Vibrio DNA Ligase and a Nanobody: Reading an Interface Change by Change

The target is a DNA ligase from Vibrio, or possibly just one domain of it. DNA ligases are the enzymes that seal breaks in the DNA backbone.

Target sequence: MSQNQCPACHGELEWDGQYYCSECATHYRKVAYCPDCQTELERLQACGAVSYFCPQCSEQKSKRHPELRLVFQPVEDHLG

The binder is a nanobody, a single antibody domain that reaches its target mainly through three loops, CDR1, CDR2 and CDR3. Residues are numbered sequentially along each chain, not by an antibody scheme.

Starting nanobody: EVQLVESGGGLVQAGGSLRLSCVASGIPISNHYLAWYRQPPGNERDWVATIGPSSIRYADSVKGRFTVSRDNAKNTLYLQMNSLEPEDTATYYCWDEFNEIWGQGTLVTVSS

The predicted pose of the binder on its target:
Amino acid sequence: MSQNQCPACHGELEWDGQYYCSECATHYRKVAYCPDCQTELERLQACGAVSYFCPQCSEQKSKRHPELRLVFQPVEDHLG
Amino acid sequence: EVQLVESGGGLVQAGGSLRLSCVASGIPISNHYLAWYRQPPGNERDWVATIGPSSIRYADSVKGRFTVSRDNAKNTLYLQMNSLEPEDTATYYCWDEFNEIWGQGTLVTVSS
């Protein structure tokens, strides 16, 4: 199974500084939703590592949680 | 411990070539998205090139001059830089998308 797939065409995403689907000509960002409450998780970077944090549950969530939902959303504001 | 270590930077004349290496330890890198970035002195870190599971992408400024490759047996990412120009002067970093970790960087200086 492909790890990073375009949500529209299911092709493998590329990386050019952001996730990119050449078929759809669209850039994406990866968004995670809390497995317990479905709130959008925050990405926290500390000590060279990135973790997921749920502001509703006030706790970190495992990237490998079986009910963790990862979604690719189109990027609208390209500030970096 | 998990880390990426760049090497191969140095001083090179304009028009010259240099090959950078990024060795991963503590994790395999096969089928990862691996990227090179560079940070010119006093500037932001810019994307240079990416090798993904089945794709390779280059920034327009380096296309045709730089080649990214991967040796899975050595757990190493490479950047072959040809026809170097003074504007290629920067600290070069490797980045692993899966683990979201950076290397420490290796400095490349291109003299005119």

The nanobody sits on a face of the target that mixes acidic, aromatic and basic residues. At the start, binder residue Y33 in CDR1 lies against target residues N4, L13 and E14, and its side chain hydrogen-bonds to the backbone of L13. In CDR2, T50 meets W15, S54 hydrogen-bonds to E12, and R57 forms salt bridges with E14 and D16. In CDR3, W95 rests on W15, E97 pairs with K30 and touches Y19, and E100 pairs with R43. Framework residues Y37 and W47 also reach W15.

The structures and the outcomes are all computed, not measured, so every statement about binding here is a forecast from models. Each variant is compared with the current lead, which at first is the starting design.

What happens when Y33K in CDR1 and P53Y in CDR2 are made together? The variant is expected to be a much weaker binder, so the starting design remains the current lead. Y33 had its contacts with N4, L13 and E14, while P53 lay against E12. The model finds no clear placement for the variant, so there are no new contacts to compare. One possible reason is that lysine gives up the aromatic ring that tyrosine laid against L13, but the two substitutions cannot be separated here.

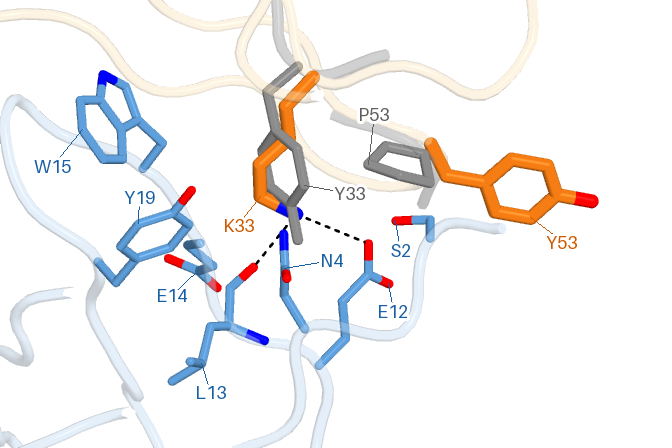
The Y33K and P53Y substitutions, with old side chains in gray, new ones in orange and target residues, including N4, E12, L13 and E14, in blue. Each close-up shows one of several predicted models, with close polar atoms joined by dashes; the description keeps to bonds found in a majority of the models.

What does S54F, a single substitution in CDR2, do to the current lead? It is predicted to give a weaker binder, and the lead does not change. S54 hydrogen-bonded to E12 through both its backbone and its side chain. Phenylalanine's side chain cannot form such a hydrogen bond, which may be part of the cost. The variant's own position is not reliably modelled, so this remains a guess.

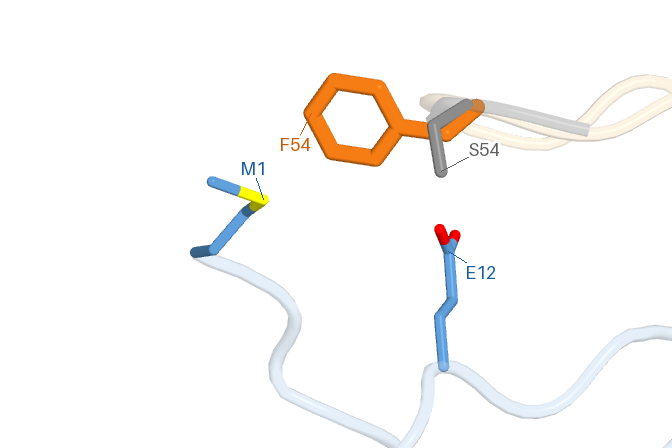
The S54F substitution, drawn with target residues M1 and E12.

Now four substitutions at once: T50F and S55R in CDR2, with F98I and N99D in CDR3. How does this variant compare? It is expected to be a stronger binder and becomes the current lead. T50 had touched W15 and hydrogen-bonded to its backbone; F50 gives up that hydrogen bond but lies against both E14 and W15. S55 had only slight contact with E12 and E14, whereas R55 rests on both, forms a salt bridge with E14 and hydrogen-bonds to S22. F98 and N99 had no lasting contact with the target. I98 now lightly meets S2 and K63, and D99 forms a salt bridge with R64. Elsewhere, Y33 gains a hydrogen bond to the backbone of N4 but loses its contact with E14, and R57 loses its salt bridge with D16. New pairs of opposite charge probably help, though the gain belongs to the group and cannot be assigned to any one member.

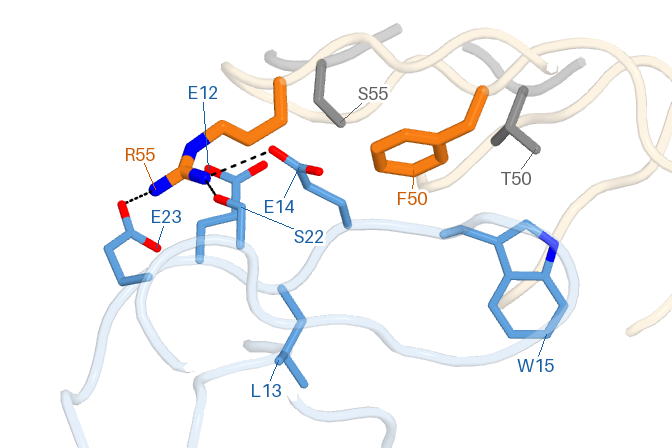
The S55R and T50F substitutions, drawn with target residues E12, L13, E14, W15, S22 and E23.

Would arginine serve at position 33 in the new lead, as Y33R? The variant is predicted to be a much weaker binder, and the lead stays in place. Y33 was touching N4, L13 and Y19, with side-chain hydrogen bonds to the backbone of N4 and L13. No dependable pose emerges for R33. A long, charged side chain may fit poorly beside L13 and Y19, and this substitution was made alone, so the predicted loss is its own.

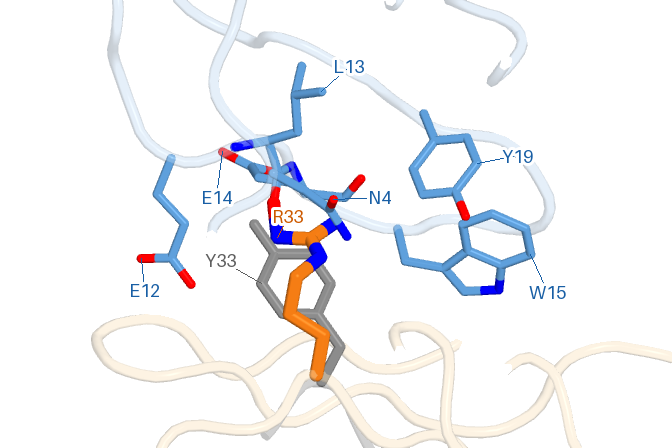
The Y33R substitution in CDR1, drawn with target residues N4, E12, L13, E14, W15 and Y19.

How does the current lead respond to A35S in CDR1 combined with I98L in CDR3? This variant is expected to be a far weaker binder, so it is not carried forward. Both changes are small. A35 only grazed W15, and I98 made light contact with S2 and K63. The variant has no trustworthy pose, and these contacts do not explain so large a predicted drop.

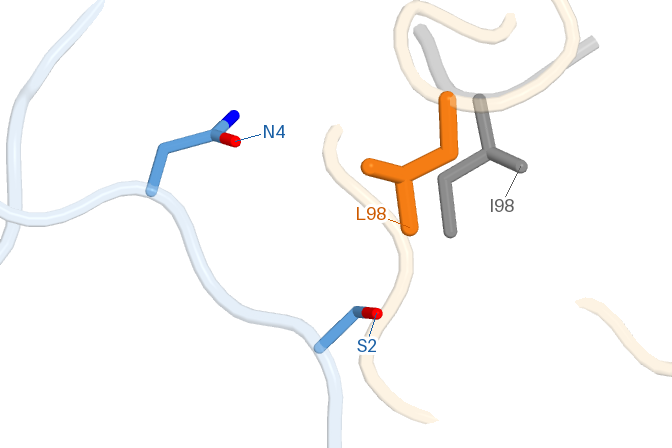
The I98L substitution in CDR3, drawn with target residues S2 and N4.

What if Y33M and S54F are introduced together in the current lead? The pair is predicted to bind more strongly, and this variant is the new lead. Y33 loses its side-chain hydrogen bonds to the backbone of N4 and L13 and its contact with N4. In exchange, M33 touches L13, E14, W15 and Y19. F54 keeps the backbone hydrogen bond to E12, while the one made by the serine side chain disappears. Methionine's uncharged, oily side chain plausibly suits the surface around L13, W15 and Y19. How the benefit divides between the two substitutions is unknown.

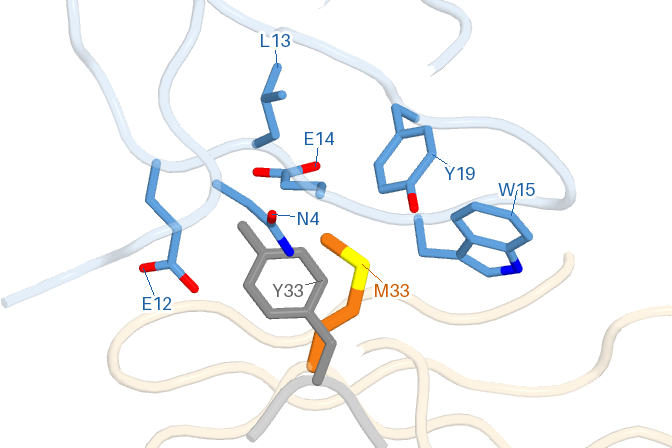
The Y33M substitution in CDR1, drawn with target residues N4, E12, L13, E14, W15 and Y19.

Next to M33 in CDR1 is H32, which has no lasting contact with the target. What does H32D do? It is expected to make a stronger binder, and the H32D variant takes over as the current lead. D32 forms a salt bridge with R64. Around it, I27 comes to rest on R64, D96 also pairs with R64, and the backbone of I98 hydrogen-bonds to K63, while P53 loses most of its contact with E12. The likely reason is simple: a negative side chain is placed near a positive one. As the only substitution made, H32D accounts for this predicted gain.

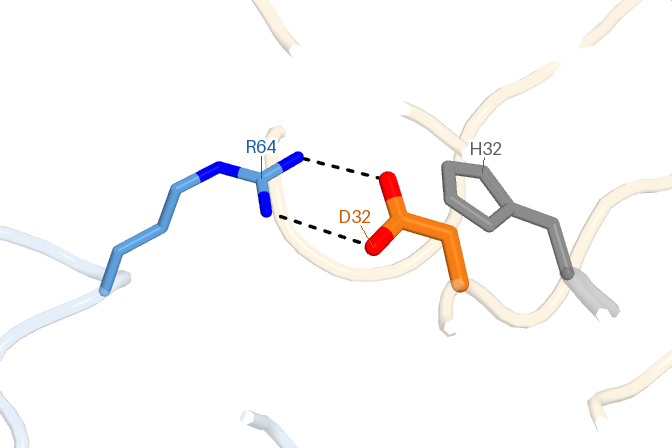
The H32D substitution in CDR1, drawn with target residue R64.

Can the end of CDR2 accept I56T and R57N together? The variant is predicted to bind about as well as the current lead, which is kept. Neither I56 nor T56 has a lasting contact with the target. R57 touched E14 and Y20 and formed a salt bridge with E14; N57 keeps only a hydrogen bond to E14. That remaining polar link may be enough here, since the rest of the interface is available to hold the nanobody in place.

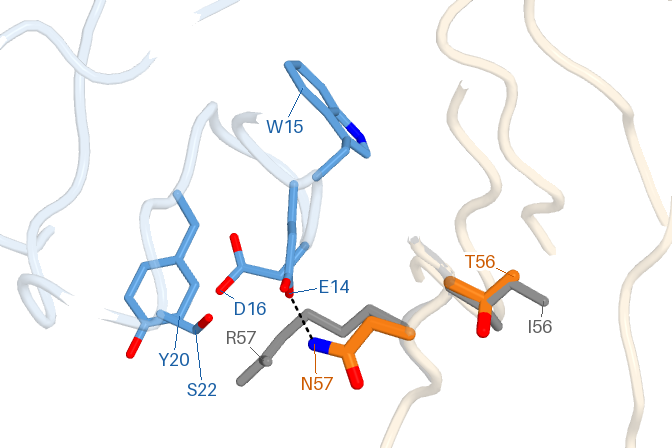
The R57N and I56T substitutions, drawn with target residues E14, W15, D16, Y20 and S22.

What about R55K with R57F, again in CDR2? Here the variant is expected to be a much weaker binder, and the lead is unchanged. R55 had salt bridges with E14 and E23, a hydrogen bond to S22 and contact with E12 and E14. K55 retains contact with E12 and adds a backbone hydrogen bond to it, but the salt bridges are gone. F57 lies on E14 and W15 instead of pairing with E14, and M33 loses its contacts with E14, W15 and Y19. The lost charge pairs offer a reasonable explanation, although the two substitutions are not tested apart.

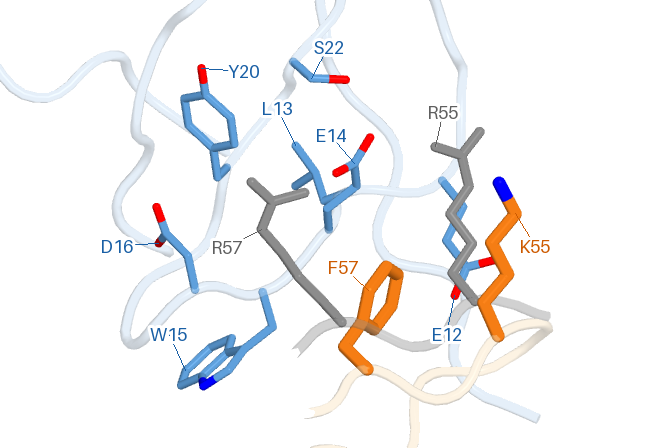
The R55K and R57F substitutions, drawn with target residues E12, L13, E14, W15, D16, Y20 and S22.

Suppose R57Y in CDR2 is joined by E97H in CDR3. How does that variant fare? It is predicted to be a far weaker binder, and the current lead remains. E97 hydrogen-bonds to N4 and Y19, touches Y19 and forms a salt bridge with K30, while R57 pairs with E14. The variant cannot be placed with confidence. Neither new side chain carries the full charge of the old one, which may matter, but the share due to each is unclear.

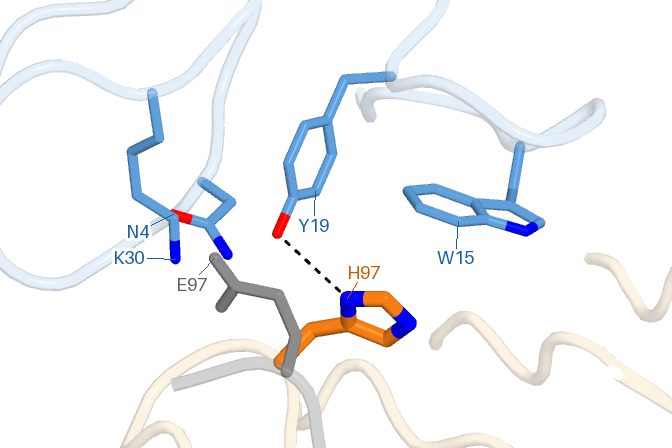
The E97H substitution in CDR3, drawn with target residues N4, W15, Y19 and K30.

A broader variant combines I27L in CDR1, F50E and G52A in CDR2, and E97N in CDR3. Does the current lead gain or lose by it? A much weaker binder is expected, and the lead holds. I27 rested on R64, F50 on E14 and W15, and G52 only brushed E12, while E97 had its links to N4, Y19 and K30. No firm pose is available for the variant. F50E would put a negative charge near E14, and E97N would remove one near K30; either could hurt, but four changes made together leave the cause open.

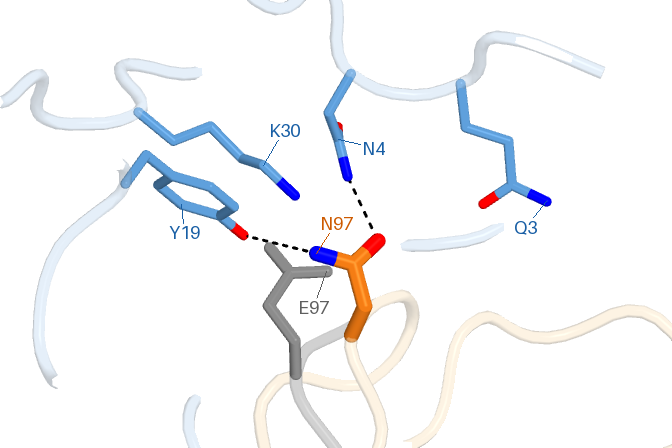
The E97N substitution in CDR3, drawn with target residues Q3, N4, Y19 and K30.

What do N31H and L34M, both in CDR1, do together? The variant is expected to bind about equally well, so the current lead stays. N31 lay against M1, and H31 has no lasting contact. Position 34 has none before or after. The contact with M1 therefore seems to contribute little.

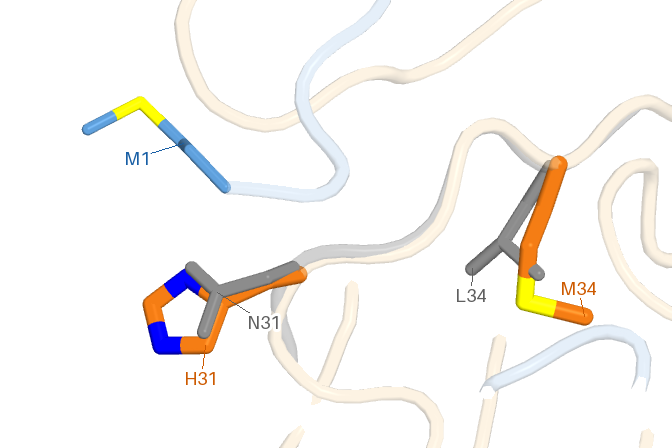
The N31H and L34M substitutions in CDR1, drawn with target residue M1.

Does N31H behave differently when paired with I56T in CDR2? Little change in binding is predicted, and the lead is retained. H31 trades the contact with M1 for a faint one with S2, T56 is as free of the target as I56 was, and M33 gains contact with L13. Both substitutions lie where the target is hardly engaged, which fits the small effect.

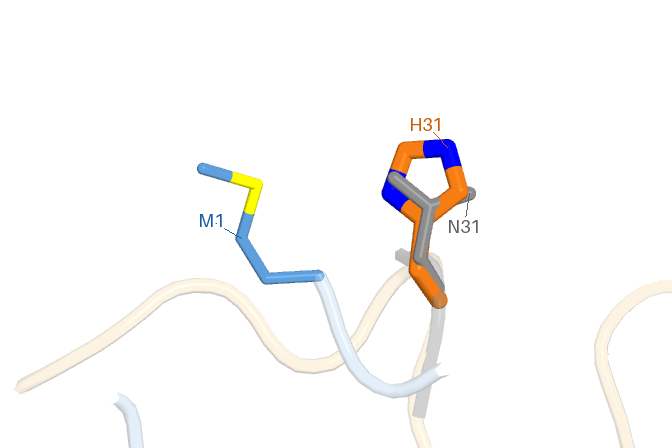
The N31H substitution, drawn with target residue M1.

What about S30A, a single substitution in CDR1? It is expected to leave binding essentially unchanged, and the current lead is kept. Neither the serine nor the alanine has a lasting contact with the target, so there is little here for the change to disturb.

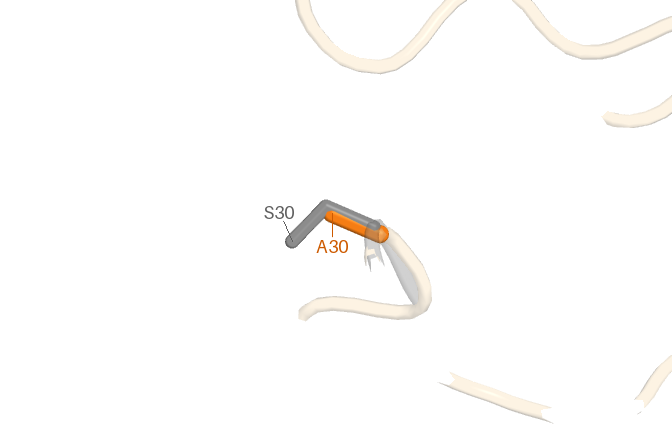
The S30A substitution in CDR1, with no target residue close enough to be drawn.

How does P28T, also in CDR1, combine with N31H? The predicted binding is again close to that of the current lead, which does not change. Position 28 just reaches R64 with either residue, and H31 has only slight contact with S2 in place of M1. Contacts this small probably carry little of the binding.

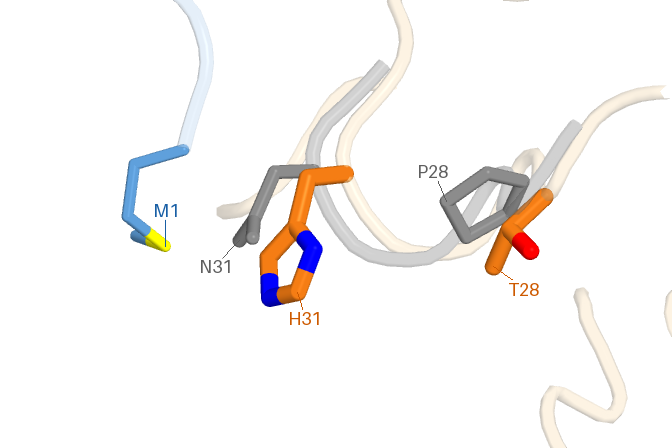
The N31H and P28T substitutions in CDR1, drawn with target residue M1.

Now a polar rewrite of CDR2, P53T, F54T and R55T, is made alongside I98P in CDR3. What is the result? The variant is predicted to be a much weaker binder and is not adopted. All three threonines hydrogen-bond to E12 through backbone and side chain alike, yet R55's salt bridges with E14 and E23 vanish. P98 keeps only a light touch on K63, losing the backbone hydrogen bond that I98 made. I27, D32 and D96 also lose their contacts with R64. Added hydrogen bonds to one residue apparently do not repay the lost charge pairs, though no single substitution can be blamed.

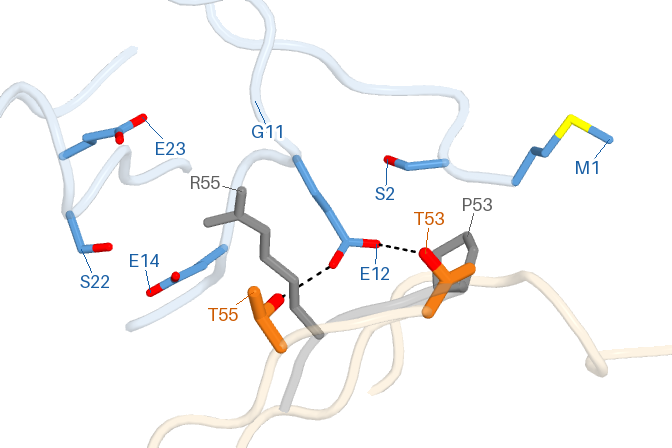
The R55T and P53T substitutions in CDR2, drawn with target residues M1, S2, G11, E12, E14, S22 and E23.

Would CDR2 work with F50P, P53V, F54P and R57N? This variant is expected to be a far weaker binder, leaving the lead as it was. P50 still meets W15 but not E14, V53 makes only light contacts, and P54 touches N4 and E12 without the backbone hydrogen bond. N57 keeps a hydrogen bond to E14. M33 loses N4 and E14, and R55 loses its contact with E12. Since R57N was tolerated beside I56T, the other three substitutions are likelier sources of the loss, perhaps through the smaller contact at position 50.

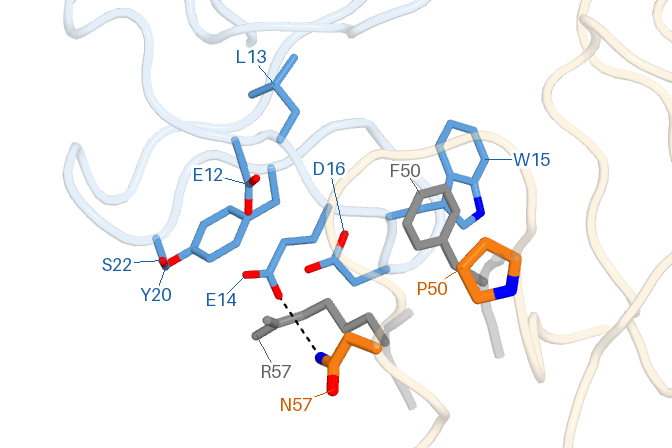
The R57N and F50P substitutions in CDR2, drawn with target residues E12, L13, E14, W15, D16, Y20 and S22.

What does N31H do when nothing else changes? Binding is predicted to stay about the same, and the current lead stands. H31 keeps a slight contact with M1, where N31 had a fuller one. This agrees with the pairs that included N31H: position 31 appears to tolerate the swap.

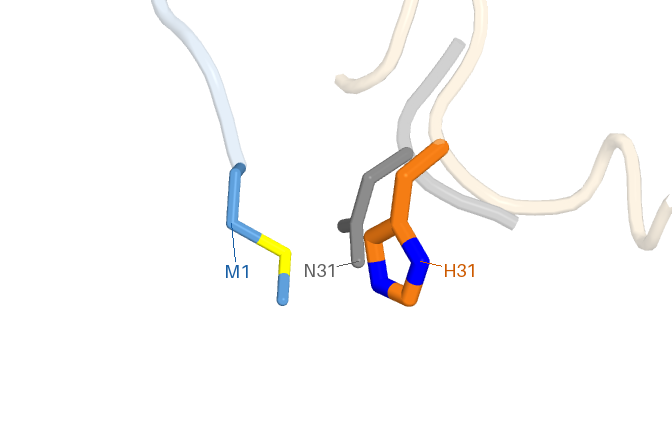
The N31H substitution made alone, drawn with target residue M1.

What if G52T, F54M and R55Y in CDR2 are combined with I98T in CDR3? A much weaker binder is expected, and the lead is not replaced. G52 only skimmed E12, F54 touched E12 and hydrogen-bonded to it through its backbone, R55 held E14 and E23, and I98 met K63 and R64. The variant lacks a dependable pose. Tyrosine cannot replace arginine's positive charge, which is one plausible cost among four substitutions that cannot be told apart.

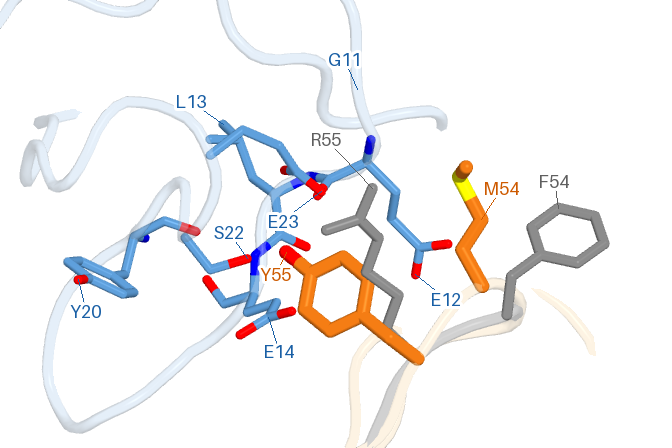
The R55Y and F54M substitutions, with the variant laid onto the earlier design's pose and drawn with target residues including E12, E14, S22 and E23.

The best design overall is therefore the H32D variant. It differs from the starting nanobody by H32D, Y33M, T50F, S54F, S55R, F98I and N99D, and is predicted to be a much stronger binder than that start.

Final nanobody: EVQLVESGGGLVQAGGSLRLSCVASGIPISNDMLAWYRQPPGNERDWVAFIGPFRIRYADSVKGRFTVSRDNAKNTLYLQMNSLEPEDTATYYCWDEIDEIWGQGTLVTVSS

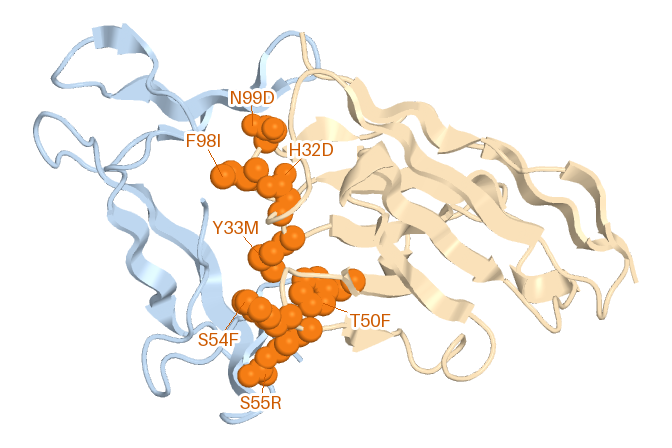
The whole final complex, with the target in pale blue, the nanobody in pale orange and the side chains that differ from the start as orange spheres.

What does this target want from a binder? The predictions favor matching its charges around an aromatic center. On the acidic side, target residues E12, E14 and E23 face CDR2, and arginine at binder position 55 is the best-supported choice: lysine, threonine and tyrosine there all appear in much weaker variants, though always with other changes. R57 adds a salt bridge with E14, but asparagine in its place is tolerated beside I56T.

On the basic side, target residues K30, R43, K63 and R64 call for negative side chains. D32 has the clearest support, because it was tested alone. D96, D99, E97 and E100 also form salt bridges in the final model. Replacing E97 with histidine or asparagine accompanies large predicted losses, again in mixed variants.

In the center, around L13, W15 and Y19, an uncharged side chain that can spread over the surface is favored. Methionine at 33 and phenylalanine at 50 both fit that description and arrived in improved combinations. Lysine and arginine at 33 are best avoided; the case against arginine is firmer because it was tried alone. Glutamate and proline at 50 appear only in much weaker mixtures.

Some lessons depend on context. S54F is predicted to hurt the starting design when made alone, yet it belongs to a later improvement with Y33M, so its value may depend on its neighbors. Isoleucine at 98 is also worth keeping, since leucine, proline and threonine there all coincide with large losses, but none was isolated. Positions 28, 30, 31, 34 and 56 look tolerant of the substitutions tried, and so offer little leverage. The predictions favor spending changes where a target charge lacks a partner, while leaving the working charge pairs and the central contacts in place.